Engineer: The target is a bacterial protein containing a DUF2778 domain. What is its binding site like?

Analyst: It is a surface of strands and neighbouring loops. Every structure and outcome here is computed, and none comes from a binding measurement.

Engineer: The target sequence is: MYRYHQSTGVFERDGVTLFTGYAGHGAGVNNPSLQQQHNVGPLPQGRYTMLQFVAKATKTGLGTIRLQPDPANQMFGRSAFCIHGDNSAHNRSASTGCIIIGRAPDRQAIWNDPDHDVEVVG

The starting design, a helical minibinder of 83 residues, is: SAAAYVREAVRLYRKGDYKKSYEYFQKAAKNGMVDAVISAALGYANDEKNAGLSDEEKVDYVLSFLSSEDQKKFKDRLLDYIQ

Co-folded model of the target and the binder:
């Protein structure tokens, strides 16, 4: 089970920290209290499945993992979340809610793991 | 239930049955889980029979089973997502 911590950006597998990234934009970066706010907060807490890997997505670039929220999640009308890379400036402004893991080889390694379950927590 | 449709759609997607997958995501959207239309777009775009369609044609098809209000609500979101 992968787990992403909204408040810290920690991305772990089975309790072991693998990466630190971010999700959200501006005041919403790593801010669980704004998870309901469209294009600002991190993706909402809940269960997700890593459904598709896109080698080169037009908007999000190389190595994009598209996330399917579990039907039990409270999504606040928000949708279309993924795990993707930062922008070329590396200035922590590439997310409107998606999980940013900066290095493409790391995103490939996440996808190559047969465990495609991700839990997002506060 | 709509939740059961989403879970079946995911199972089918994982097996590579993209056609049945997007059909189940569309059923979920019709039955109250309208955001499932986003994942229907993924399945539809990955079905090789649809490789010749434009992104707008794919989005219009996936949305065609929803109300006009929901089509308007989701169109730009889907276009951004599948590009």

What happens with valine in place of the binder's Phe25?

Analyst: It underperforms badly in silico, with no reliable pose. In helix 2, Phe25 rests against target Leu51 and Gln68, and valine is probably too short to reach them.

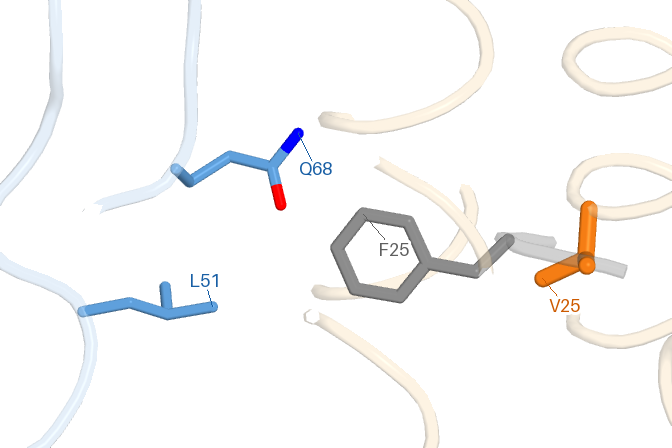
Valine in place of Phe25 is overlaid on the earlier pose, with the old side chain gray, the new orange, and target Leu51 and Gln68 blue. Here and below, any dashes link polar atoms that lie close in one sampled model; the discussion ignores those that don't recur across predictions.

Engineer: And leucine in place of Arg7, with proline in place of Tyr81?

Analyst: That mutant is far inferior by the score, and its placement is uncertain. Leucine cannot reproduce Arg7's salt bridge to target Asp70. Proline removes the ring lying against target Arg66 and may distort helix 5. Either could be responsible.

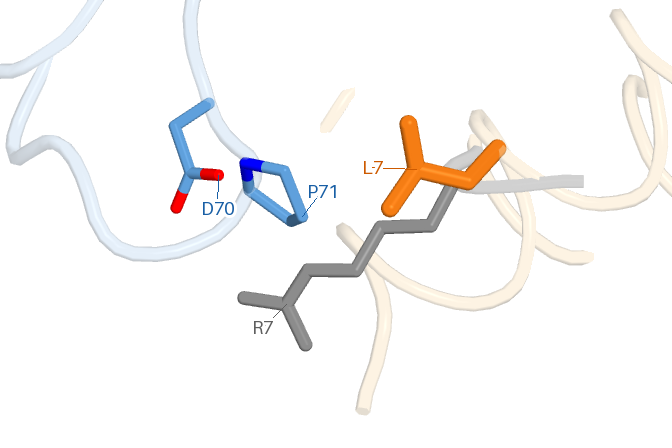
Leucine in place of Arg7 is overlaid on the earlier pose beside target Asp70 and Pro71.

Engineer: What about phenylalanine in place of Tyr13?

Analyst: It outperforms the start in silico and becomes the current lead. This helix 1 ring keeps target Leu51 and adds Gln52, although binder Phe25 loses touch with Leu51. Dropping the hydroxyl may suit this partly nonpolar patch.

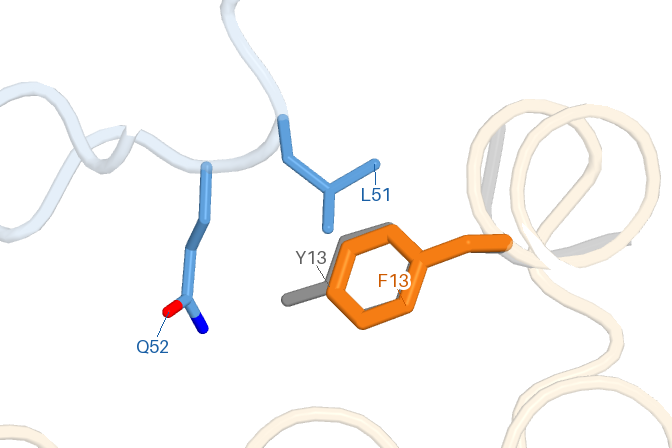
Phenylalanine in place of Tyr13 appears with target Leu51 and Gln52.

Engineer: Lysine in place of Arg7, and arginine in place of Gln83?

Analyst: The pair is predicted to be strongly deleterious, leaving no dependable pose. In the current lead, Arg7 pairs with target Asp70, and the terminal Gln83 hydrogen-bonds to target Thr58. Lysine keeps the charge with a different geometry, but its effect cannot be separated from the other change.

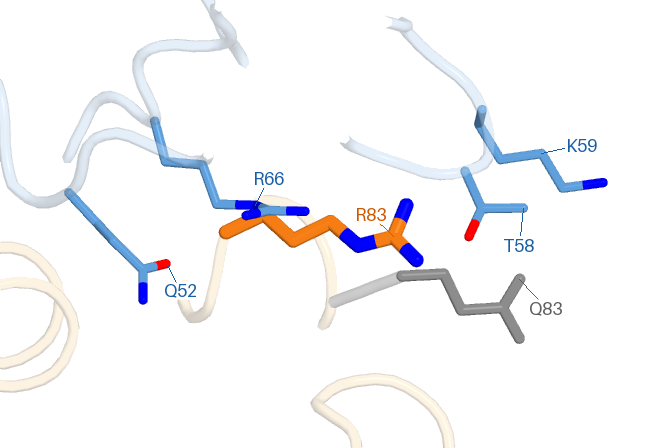
Arginine in place of Gln83 is overlaid on the earlier pose near target Gln52, Thr58, Lys59 and Arg66.

Engineer: Leucine in place of Phe13, glutamate in place of Asp35 and aspartate in place of Glu69?

Analyst: Together they underperform severely in silico, with no convincing placement. Binder Asp35 only grazes the target loop around Ser79, and Glu69 has no consistent partner, so losing the ring against target Leu51 and Gln52 is a plausible but unproven cause.

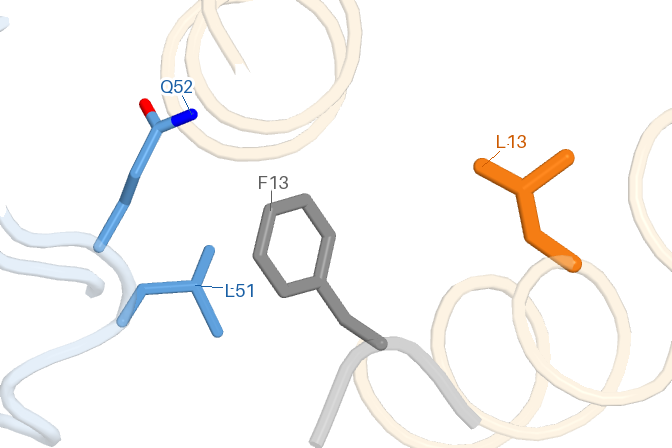
Leucine in place of Phe13 is overlaid on the earlier pose beside target Leu51 and Gln52.

Engineer: Methionine in place of Ile38, isoleucine in place of Tyr81 and phenylalanine in place of Gln83?

Analyst: By the score, this is far inferior. Met38 settles against target Arg66 and Ala80, but position 81 loses hydrogen bonds to target Arg66 and Leu67, and position 83 loses those to Thr58. The new packing apparently cannot compensate.

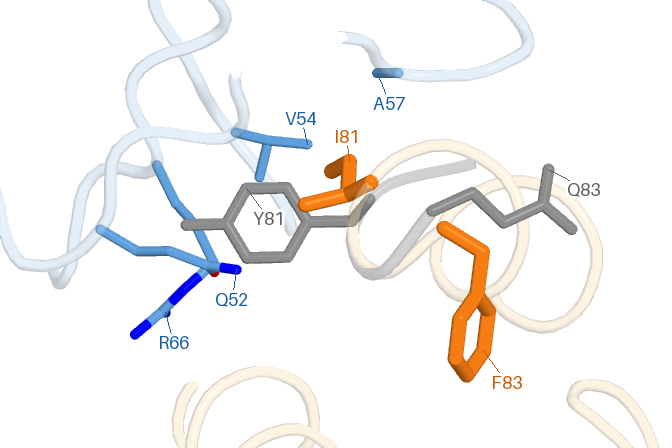
Isoleucine in place of Tyr81 and phenylalanine in place of Gln83 appear near target Gln52, Val54, Ala57 and Arg66, with the old binder overlaid.

Engineer: How does isoleucine in place of Val6 fare?

Analyst: It underperforms in silico. Both side chains touch target Pro71, but binder Val10 leaves target Gln68, and hydrogen bonds to target Gln52 and Ser79 disappear. The added bulk may nudge helix 1 out of position.

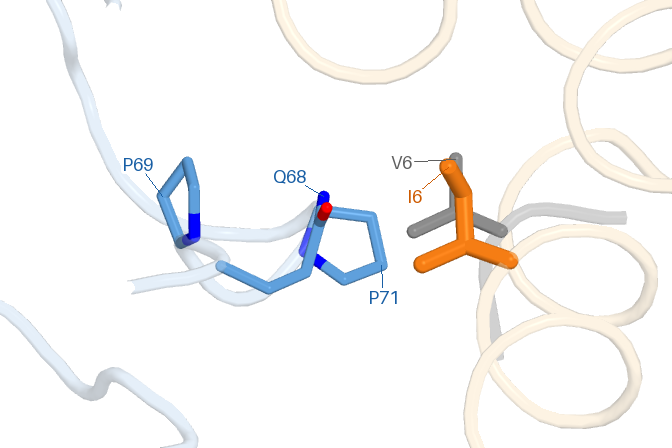
Isoleucine in place of Val6 appears with target Gln68, Pro69 and Pro71.

Engineer: Asparagine in place of Phe25, plus methionine in place of Ile38?

Analyst: That is predicted to be highly deleterious. Asn25 trades ring packing on target Gln68 for a hydrogen bond, while Met38 meets target Ala80. Given the valine result, the missing ring is the likelier cause.

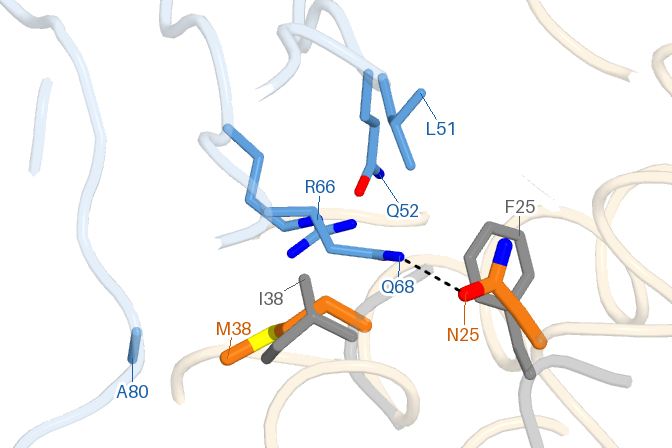
Asparagine in place of Phe25 and methionine in place of Ile38 appear near target Leu51, Gln52, Arg66, Gln68 and Ala80, with the old binder overlaid.

Engineer: And lysine in place of Gln83?

Analyst: It is predicted to be neutral, so the current lead stays. Lysine preserves the packing and main-chain pairing with target Thr58, which suggests glutamine itself is not essential.

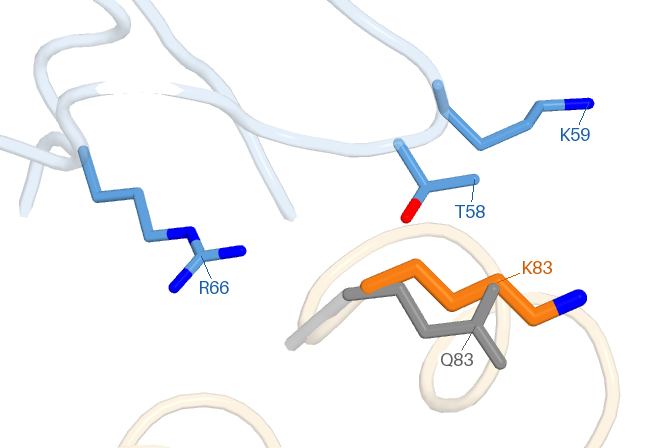
Lysine in place of Gln83 appears with target Thr58, Lys59 and Arg66.

Engineer: What does methionine in place of Phe13 do?

Analyst: It underperforms heavily in silico, and no trustworthy pose emerges. Methionine is hydrophobic too, so target Leu51 and Gln52 seem to favor a flat, rigid ring over a flexible chain.

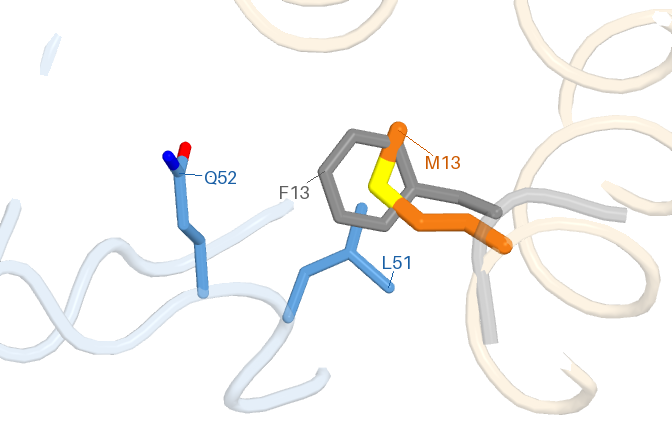
Methionine in place of Phe13 appears with target Leu51 and Gln52.

Engineer: Glutamate in place of Phe13, glutamine in place of Phe25 and tyrosine in place of Gln83?

Analyst: This mutant is far inferior by the score. The binder shifts, and Glu13 forms a salt bridge with target Arg66, but Gln25 has no lasting contact. Tyr83 keeps the main-chain bond to target Thr58. Losing the rings at 13 and 25 probably outweighs the new charge pair.

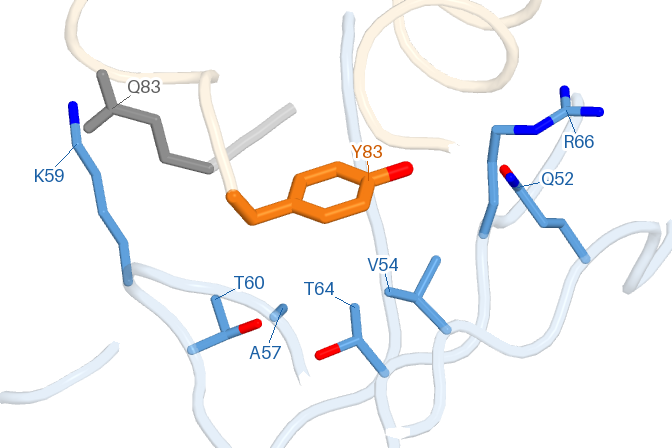
Tyrosine in place of Gln83 appears near target residues including Thr60, Thr64 and Arg66, with the old binder overlaid.

Engineer: Lysine in place of Arg7, with valine in place of Ser39?

Analyst: The combination is predicted to be severely deleterious, with no credible pose. Valine lacks the hydroxyl that Ser39, in helix 3, offers target Gln68. Lysine may also pair less well with target Asp70, though neither change is isolated.

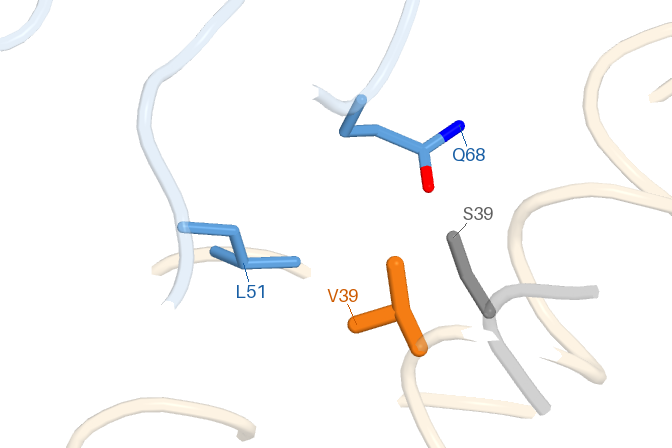
Valine in place of Ser39 appears with target Leu51 and Gln68.

Engineer: Tryptophan in place of Ile38, with glycine in place of Ser39?

Analyst: This outperforms the current lead in silico, and both changes carry forward. Where Ile38 only brushes target Ser79 and Ala80, tryptophan lies against both and hydrogen-bonds to Ser79. Glycine gives up the bond to target Gln68. The indole's reach plausibly explains the gain, but the changes come together.

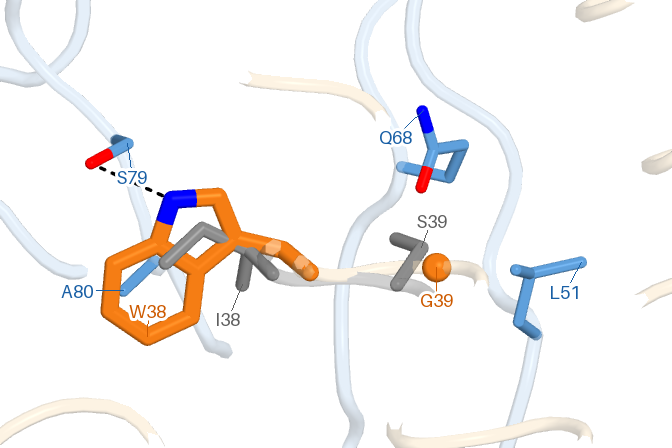
Tryptophan in place of Ile38 and glycine in place of Ser39 appear with target Leu51, Gln68, Ser79 and Ala80.

Engineer: Leucine in place of both Ala3 and Val6, and threonine in place of Gln83?

Analyst: The mutant underperforms by a wide margin in silico. Both leucines still touch target Pro71, and Thr83 adds a hydrogen bond to target Thr58, but binder Arg77 loses its bond to target Ser79. Crowding at position 6 is possible, as with isoleucine.

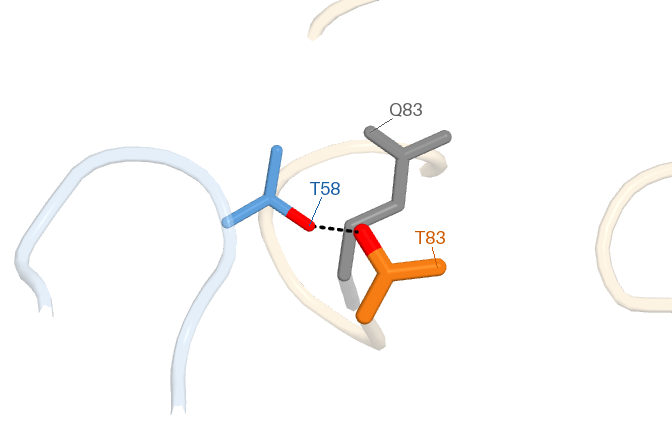
Threonine in place of Gln83 appears with target Thr58.

Engineer: What about tyrosine in place of Asp80?

Analyst: It is inferior by the score. Either residue in helix 5 lies against target Lys59, so the contacts offer no explanation. Losing a negative charge beside that lysine may matter.

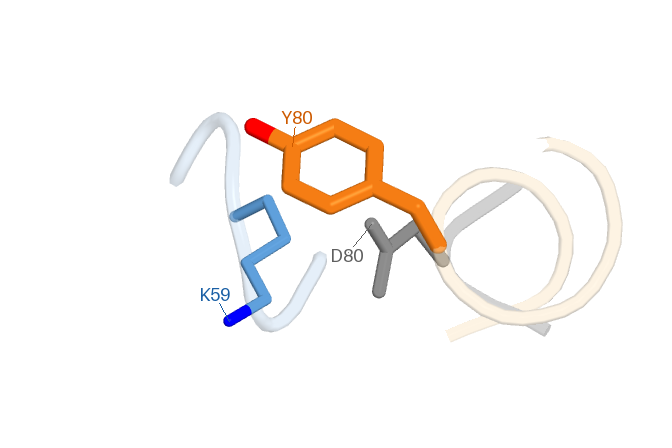
Tyrosine in place of Asp80 appears with target Lys59.

Engineer: And phenylalanine in place of Ala3?

Analyst: The change is predicted to be neutral and is not kept. The ring reaches target Ala72 as well as Pro71, but the extra contact seems to add little.

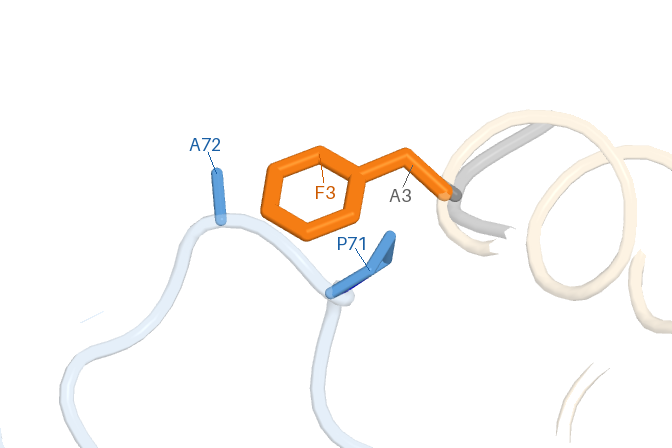
Phenylalanine in place of Ala3 appears with target Pro71 and Ala72.

Engineer: How about leucine in place of Gln83?

Analyst: It underperforms in silico. The backbone hydrogen bonds to target Thr58 survive, leaving the cause unclear. Since lysine is tolerated, this terminus may prefer a polar side chain.

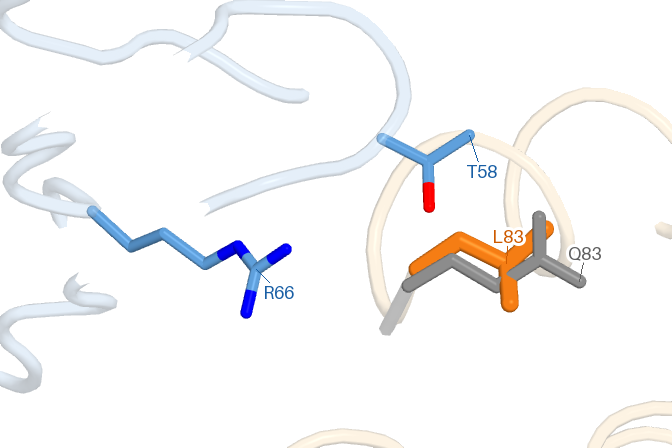
Leucine in place of Gln83 appears with target Thr58 and Arg66.

Engineer: Serine in place of Gly39, alanine in place of Gly43 and asparagine in place of Asp60?

Analyst: The set is predicted to be beneficial and becomes the current lead. Ser39 regains its hydrogen bond to target Gln68, and binder Phe13 and Asp35 pick up target Gln52 and Ser79 respectively, though binder Arg77 releases Ser79. Neither Ala43 nor Asn60, in helix 4, steadily touches the target. Alanine may stabilize helix 3, but no single change can take the credit.

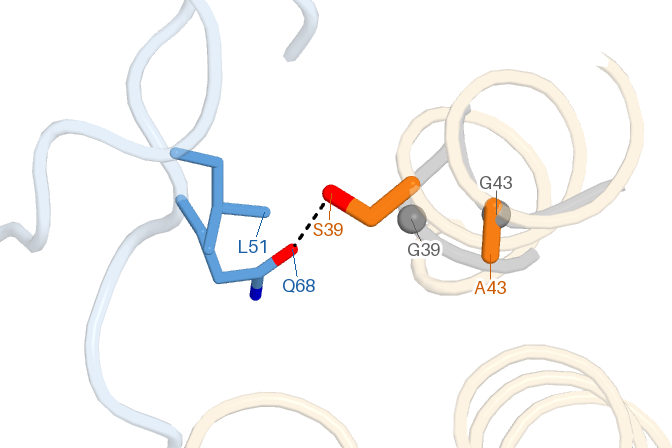
Serine in place of Gly39 and alanine in place of Gly43 appear with target Leu51 and Gln68.

Engineer: Which design is best overall?

Analyst: That one, which is far superior to the start by the score and has a confidently predicted interface. It carries Phe13, Trp38, Ala43 and Asn60, with Ser39 restored: SAAAYVREAVRLFRKGDYKKSYEYFQKAAKNGMVDAVWSAALAYANDEKNAGLSDEEKVNYVLSFLSSEDQKKFKDRLLDYIQ

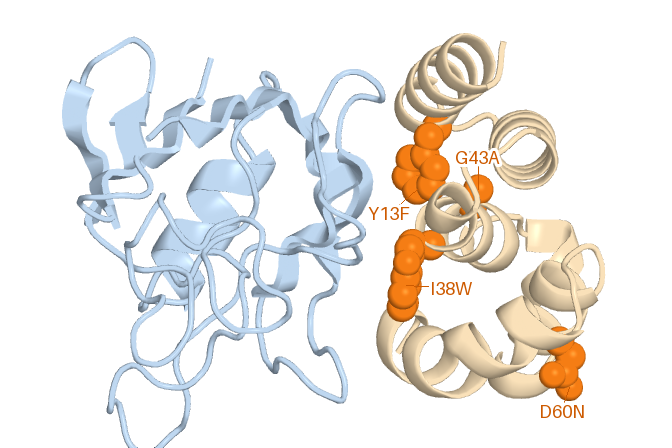
The final complex shows the target in pale blue and the binder in pale orange, with side chains that differ from the start as orange spheres.

Engineer: So what does this target want from a binder?

Analyst: The predictions favor aromatic rings at the heart of the interface: binder Phe13 against target Leu51 and Gln52, Phe25 against Gln68, Trp38 against Ser79 and Ala80, and Tyr81 against Arg66 and Ala80. Around them, binder Arg7 and Arg14 form salt bridges with target Asp70 and Asp117, while binder Ser39 and Asn46 hydrogen-bond to target Gln68 and Gln52. They also favor a compact valine at 6, aspartate at 80 beside target Lys59, and a polar residue at 83 whose backbone pairs with target Thr58.

They disfavor removing the rings at 13 or 25, enlarging position 6, and placing tyrosine at 80 or leucine at 83. Replacing Arg7 or Tyr81 also looks risky, though that evidence comes only from combined changes.